User: A phenylalanine sits just past the active-site cysteine and its neighboring glycine in this target, a glutaredoxin domain-containing protein from commelinids. A three-helix minibinder of 64 residues is modeled against that patch.

Target: MARLLSNIVLKSLTGSSCSSTSMPTNKSSGISLQDIVRRDVKENPVFIYMKGLPDAPRCGFSALAVKVMQQYSVPIRARDILGDPKLKESVKAFTNWPTFPQIFIKGEFVGGSDIILSMHQKGELKNLLTDITRDDNQGGA

Starting binder: SRPLREEFGRRFARFLRRRYGDRISDDEVRRLARLFVEIAGDEIDRFAREFFDAFDDDDAAWRD

Predicted starting complex, target first:
Amino acid sequence: MARLLSNIVLKSLTGSSCSSTSMPTNKSSGISLQDIVRRDVKENPVFIYMKGLPDAPRCGFSALAVKVMQQYSVPIRARDILGDPKLKESVKAFTNWPTFPQIFIKGEFVGGSDIILSMHQKGELKNLLTDITRDDNQGGA
Amino acid sequence: SRPLREEFGRRFARFLRRRYGDRISDDEVRRLARLFVEIAGDEIDRFAREFFDAFDDDDAAWRD
Repeated sequence: MARLLSNIVLKSLTGSSCSSTSMPTNKSSGISLQDIVRRDVKENPVFIYMKGLPDAPRCGFSALAVKVMQQYSVPIRARDILGDPKLKESVKAFTNWPTFPQIFIKGEFVGGSDIILSMHQKGELKNLLTDITRDDNQGGA
Repeated sequence: SRPLREEFGRRFARFLRRRYGDRISDDEVRRLARLFVEIAGDEIDRFAREFFDAFDDDDAAWRD
């Protein structure tokens, strides 16, 4: 069962909905890393958790993900998960997805590099991104 | 060692077939492998060993 359907199923509701018995709400990491992830993806039209950063990727798949998204002239924000095992585990728990990069578009987890490459090839990524305006926050950082 | 692009295309194609089985057509595999090479470009050369490890070794591909 490795299809675009499995991508769609992972894209919503998987992260936060399956643990109704757990109410600990992640206090083990100080401020909630899940809250940080929620804010990252909600406030940024494209957000990528990756190895390295867009200007200096540290993994070929992370580099590929950045290059695919750069075809669309949309603002890209990212966090480097190398050297941050708490963030890495929190993102994996949020998406229930074991690998990086992890790409979010309009607040929804879309998949990794192979998934967005497929969406790019099929024109689906263009359609998803067509209403995103360029972020003018200037800092980049 | 430099233009490893066809080899990477073949290995990425094999990776896609292993990951998706019969849910991905031969034509889609070929197109994605070509796109991989075209979009990644110089990153293939830069990350050659890491890509080889990920594609050759079932344990390495997509297993972080």

How should I read the results?

Reply: The structures and their effects on binding are computed, with no experimental test. Each design is compared with the template, the best design so far. Replaced residues are the binder's, and the residues they touch are the target's.

User: What about glutamate 28 to arginine? Glu28, in helix 2, forms a salt bridge with Lys122.

Reply: The predicted loss is large, and no reliable pose emerges. Putting a positive charge beside a lysine may hurt in this template, but the cause is uncertain.

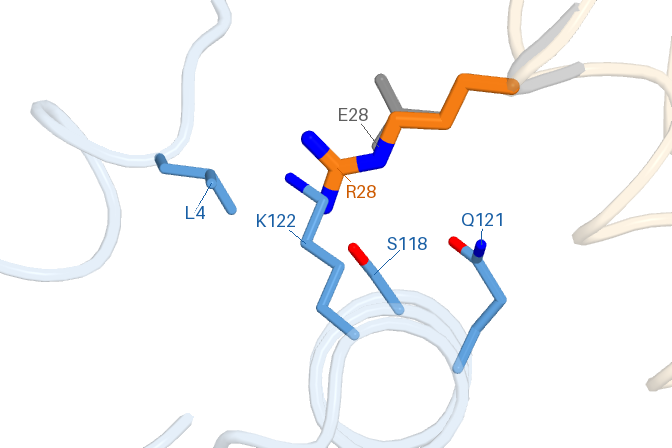
Glutamate 28 to arginine, overlaid on the earlier pose near Ser118, Gln121 and Lys122, with the old side chain gray, the new orange and target residues blue. Dashes in these pictures mark polar contacts in a single prediction; only those that persist from model to model count as bonds in the text.

User: Suppose that replacement comes with aspartate 22 to arginine and aspartate 58 to histidine? Neither aspartate has a lasting contact.

Reply: This design also scores far below the template. It cannot be placed with confidence, so it says little about the two additions.

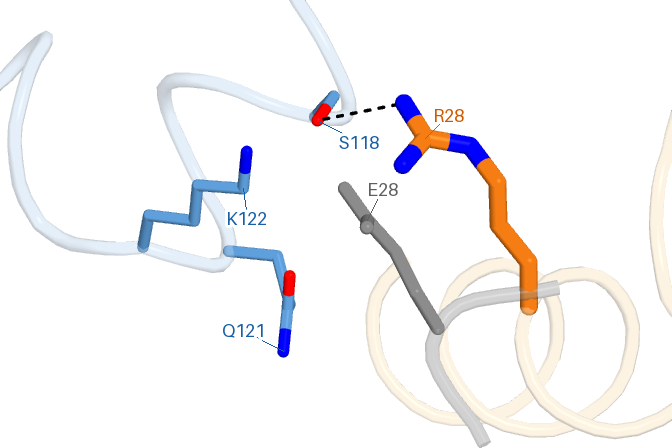
Glutamate 28 to arginine near Ser118, Gln121 and Lys122.

User: And phenylalanine 15 to tyrosine, alanine 40 to methionine and aspartate 57 to glutamate? Phe15 grazes Asp114, Ala40 grazes Leu64 and Lys67, and Asp57 holds nothing.

Reply: Together they outperform in silico and become the template. Met40 rests against Ala63 and Leu64, while the other two contact little. Fuller hydrophobic coverage may explain the gain, though no replacement is isolated.

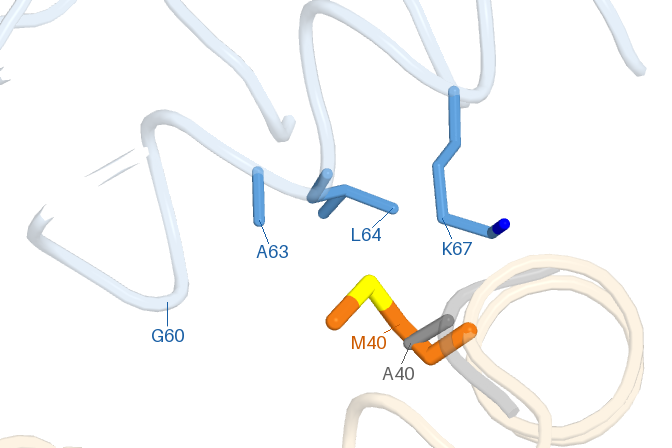
Alanine 40 to methionine beside Gly60, Ala63, Leu64 and Lys67.

User: How about leucine 35 to arginine, glutamate 43 to isoleucine and phenylalanine 55 to methionine? Leu35 touches Leu117, His120 and Gln121; Glu43 touches Lys67; Phe55 touches Phe61.

Reply: They are predicted to be very harmful. Arg35 loses His120, while the other partners remain. A charge against Leu117, no acid beside Lys67 and one less ring on Phe61 could each contribute.

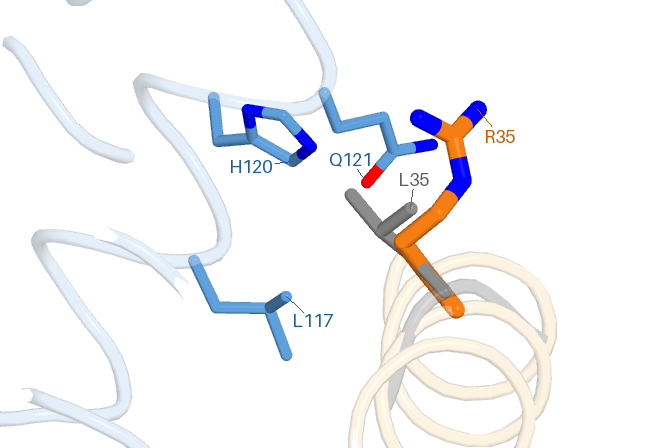
Leucine 35 to arginine beside Leu117, His120 and Gln121.

User: What of glutamate 28 to isoleucine, isoleucine 39 to aspartate and alanine 54 to phenylalanine? Glu28 now hydrogen-bonds to Ser118, Ile39 lies on Lys67 and Val68, and Ala54 brushes Phe61.

Reply: The design underperforms badly in silico, with no dependable pose. Burying aspartate against a valine could be costly, as could the bulk at 54.

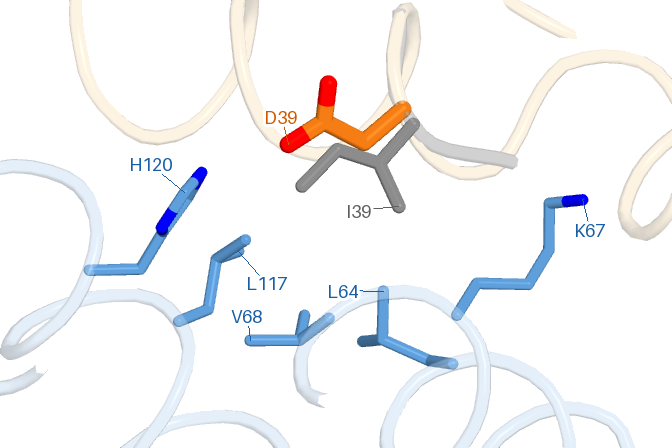
Isoleucine 39 to aspartate, overlaid near Leu64, Lys67 and Val68.

User: Does arginine 63 to leucine matter? Arg63, in the binder's tail, leans on Thr99.

Reply: It is predicted to be harmless, and the template stays. Leu63 lets go of Thr99, suggesting that this contact is dispensable.

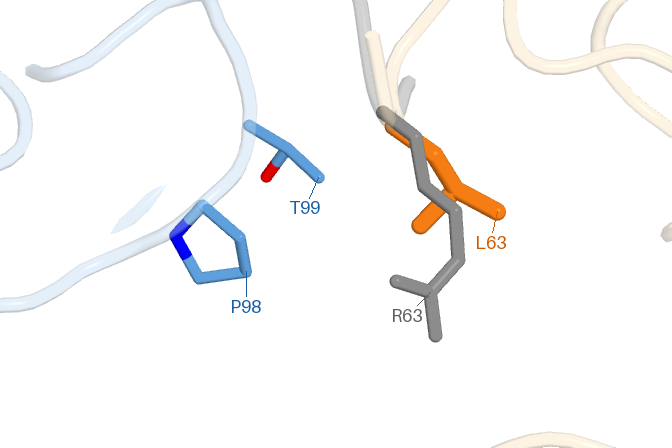
Arginine 63 to leucine near Pro98 and Thr99.

User: And leucine 32 to tyrosine? Leu32 nestles against Leu117, Ser118 and Gln121.

Reply: That is a predicted loss. Tyr32 gains a hydrogen bond to Ser118 but leaves Leu117, so the polar contact apparently cannot make up for the hydrophobic fit.

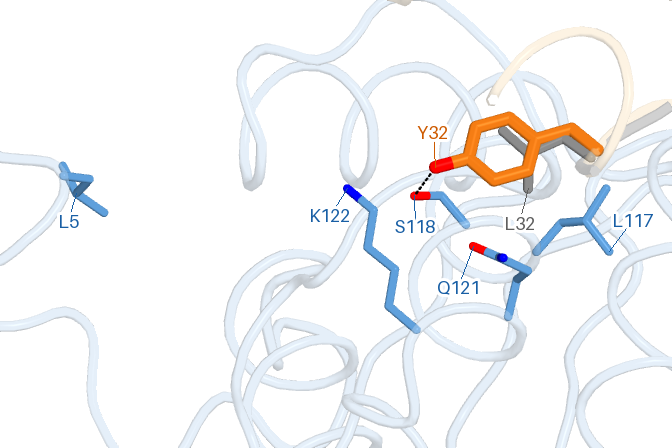
Leucine 32 to tyrosine beside Leu117, Ser118 and Gln121.

User: What about glutamate 28 to methionine, alanine 54 to isoleucine and arginine 63 to valine? The old residues meet Ser118, Phe61 (faintly) and Thr99, respectively.

Reply: The design scores level with the template and is not kept. Met28 lies along Gln121 and Lys122, Ile54 meets Phe61, and Val63 retains Thr99. These positions seem to allow some variety, unless the effects cancel.

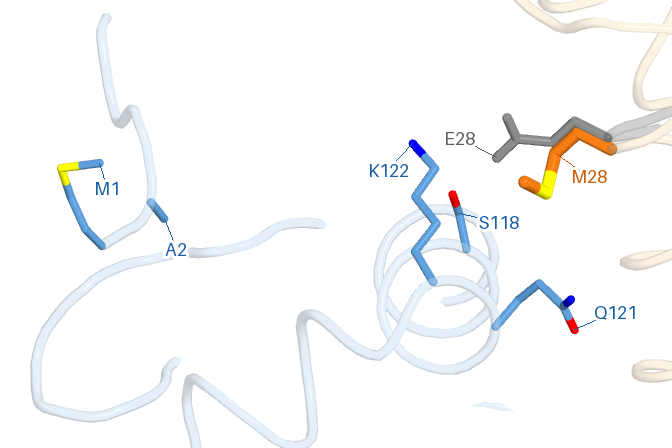
Glutamate 28 to methionine beside Ser118, Gln121 and Lys122.

User: How does phenylalanine 36 to leucine fare? Phe36 sits on Leu64.

Reply: It underperforms in silico. Leu36 reaches both Leu64 and Leu117, so the contacts do not explain the drop. Perhaps the larger ring fills the space better.

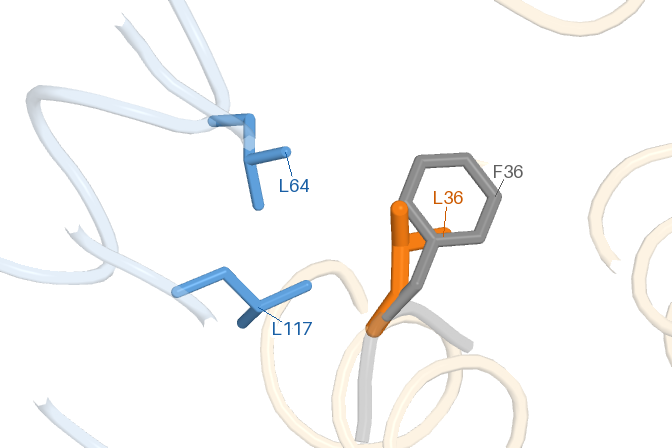
Phenylalanine 36 to leucine near Leu64 and Leu117.

User: Take arginine 31 to tyrosine, glutamate 43 to tyrosine and phenylalanine 47 to glutamate. Arg31 touches Gln121, Glu43 touches Lys67, and Phe47 covers Pro57, Cys59, Gly60 and Ala63.

Reply: The set is predicted to be harmful. The binder shifts, Tyr31 and Glu47 hold nothing, and Tyr43 meets Ala63 and Lys67. Uncovering the nonpolar patch around the cysteine is one plausible cause.

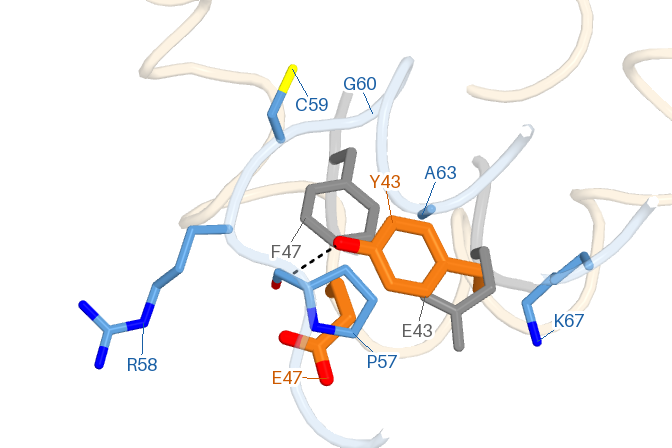
Glutamate 43 to tyrosine and phenylalanine 47 to glutamate near Pro57, Cys59, Gly60, Ala63 and Lys67.

User: What does aspartate 58 to histidine do alone? Asp58, in helix 3, has no stable partner.

Reply: It brings a large predicted gain and becomes the template. His58 lies against Phe61 and Thr99 and hydrogen-bonds to the backbone of Phe100. The binder's Glu57 also pairs with Lys51, its Ala61 meets Pro98, and its Trp62 meets Trp97. A ring that both packs and hydrogen-bonds probably anchors this end of the helix.

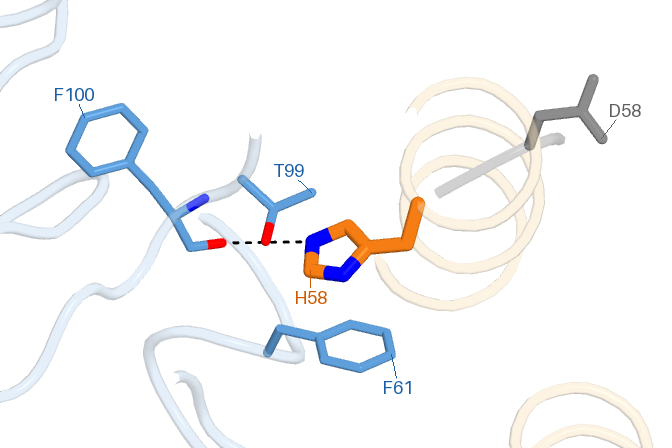
Aspartate 58 to histidine beside Phe61, Thr99 and Phe100.

User: And leucine 32 to phenylalanine, where Leu32 still touches Leu117, Ser118 and Gln121?

Reply: This scores far below the template. Like tyrosine, Phe32 loses Leu117, which suggests that a ring fits poorly here.

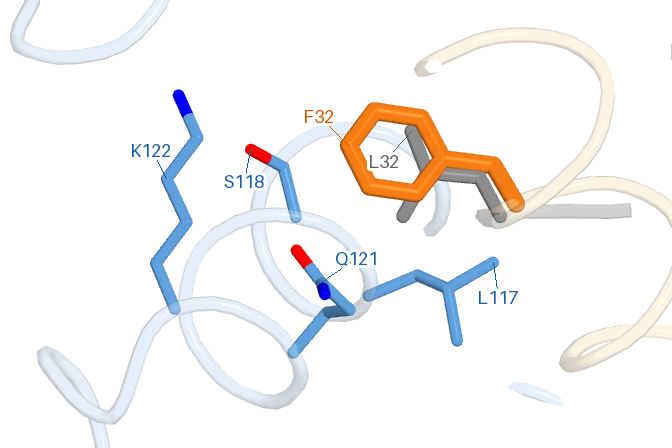
Leucine 32 to phenylalanine beside Leu117, Ser118 and Gln121.

User: What about leucine 32 to isoleucine, phenylalanine 47 to tyrosine and alanine 54 to leucine? Leu32 has those same partners, Phe47 covers the cysteine patch, and Ala54 rests on Phe61.

Reply: A large loss is predicted. Ile32 keeps its partners, Tyr47 gives up Pro57 and Cys59, and Leu54 adds Cys59. The binder's Glu57 loses Lys51. Crowding near the cysteine is possible, but the three effects cannot be separated.

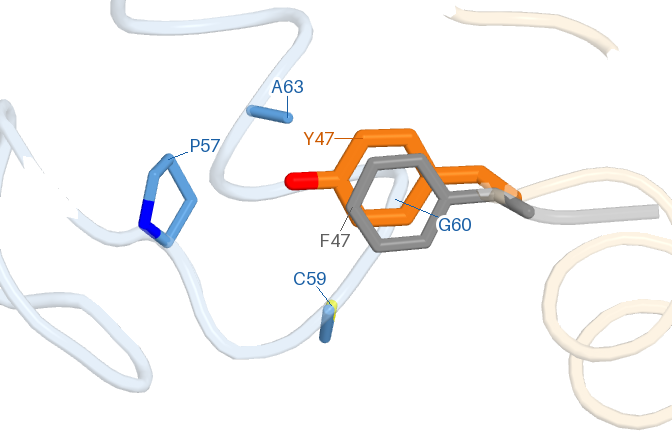
Phenylalanine 47 to tyrosine near Pro57, Cys59, Gly60 and Ala63.

User: Consider phenylalanine 55 to leucine, histidine 58 to methionine and tryptophan 62 to glutamine. Phe55 touches Phe61; His58 touches Phe61, Thr99 and Phe100; Trp62 touches Trp97 and Pro98.

Reply: The design underperforms heavily in silico. Leu55 and Met58 reach only Phe61, and Gln62 holds nothing. Removing these rings likely releases the target's loop from Trp97 to Phe100.

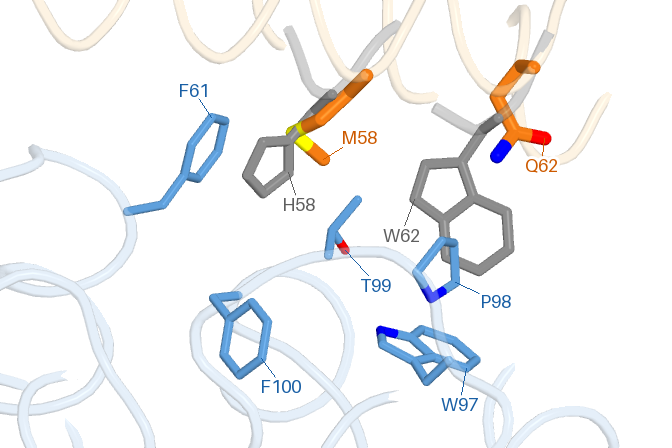
Histidine 58 to methionine and tryptophan 62 to glutamine near Phe61, Trp97, Pro98, Thr99 and Phe100.

User: And alanine 54 to phenylalanine by itself, with Ala54 against Phe61?

Reply: It is predicted to be very harmful. Phe54 touches Phe61, but the binder's Tyr15 and Phe55 no longer do, and its Glu57 loses Lys51. The big ring seems to displace useful neighbors.

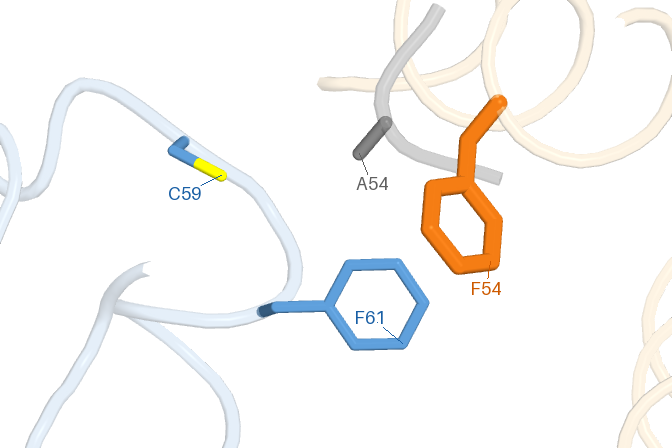
Alanine 54 to phenylalanine beside Cys59 and Phe61.

User: What of aspartate 42 to glutamate? Asp42, in helix 2, has no consistent contact.

Reply: The prediction is essentially unchanged, and the template stays. Glu42 keeps the charge and likewise finds no partner.

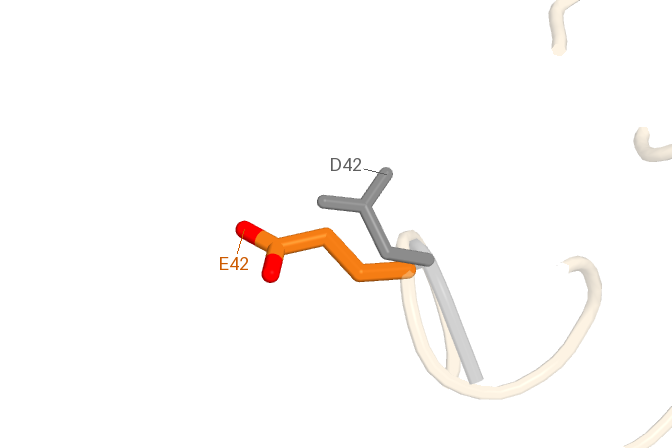
Aspartate 42 to glutamate, with no target residue close enough to draw.

User: How about phenylalanine 8 to glutamine, arginine 14 to lysine and histidine 58 to aspartate? Only His58 engages the target, at Phe61, Thr99 and Phe100.

Reply: They score below the template. None of the new residues holds the target, and the neighboring contacts that arrived with His58 vanish. That points to position 58, although Gln8 might also weaken the binder's fold.

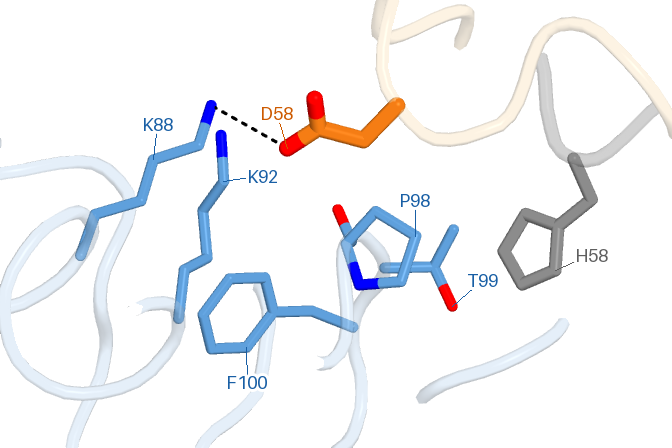
Histidine 58 to aspartate near Pro98, Thr99 and Phe100.

User: And glutamate 28 to arginine, alanine 48 to proline and glutamate 50 to methionine? Glu28 bonds with Ser118 and Lys122, Ala48 has no partner, and Glu50 skims Arg58, Cys59 and Gly60.

Reply: The trio is predicted to be helpful and becomes the template. Met50 lies across those three residues, and its backbone hydrogen-bonds to that of Gly60. Arg28 hydrogen-bonds to Ser118 and Gln121 despite the like charge of Lys122, while Pro48 makes no contact. Met50's packing may drive the gain, but it is not isolated. Arg28 alone scores far below the starting binder, so its effect appears to depend on context.

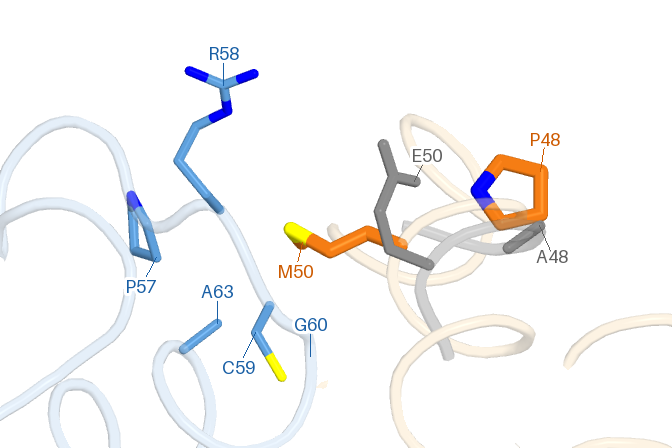
Glutamate 50 to methionine and alanine 48 to proline near Arg58, Cys59 and Gly60.

User: Which design is best overall?

Reply: That last one, which scores far above the start and has a confidently predicted interface. It carries Tyr15, Arg28, Met40, Pro48, Met50, Glu57 and His58.

Final binder: SRPLREEFGRRFARYLRRRYGDRISDDRVRRLARLFVEIMGDEIDRFPRMFFDAFDEHDAAWRD

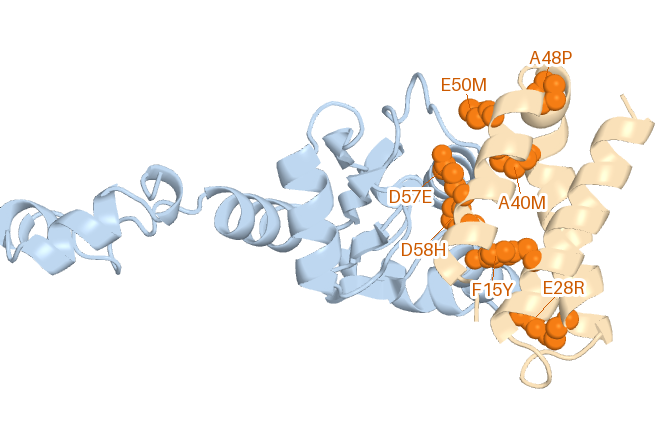
The final complex, with the target pale blue, the binder pale orange and the side chains that differ from the start as orange spheres.

User: So what does this target want from a binder?

Reply: The predictions favor surrounding the target's Phe61 with the binder's Phe12, Tyr15, Phe55 and His58, leaving a modest side chain at 54. Histidine at 58 has the clearest support, and with Trp62 it holds the target's loop around Thr99.

Along helix 2, they favor leucine at 32 against Leu117 and phenylalanine at 36 against Leu64. Evidence from combined replacements also supports hydrophobic residues at 35, 39 and 40, phenylalanine at 47, and methionine at 50 over the target's Cys59. At the rim, the binder's Glu43 and Glu57 pair with Lys67 and Lys51, and its Tyr15 and Tyr20 hydrogen-bond to Asp114.

The predictions argue against aromatic rings at 32, phenylalanine at 54 and, less firmly, charges at 35, 39 or 47. Positions 42 and 63 look tolerant, while arginine at 28 is favored only alongside other replacements.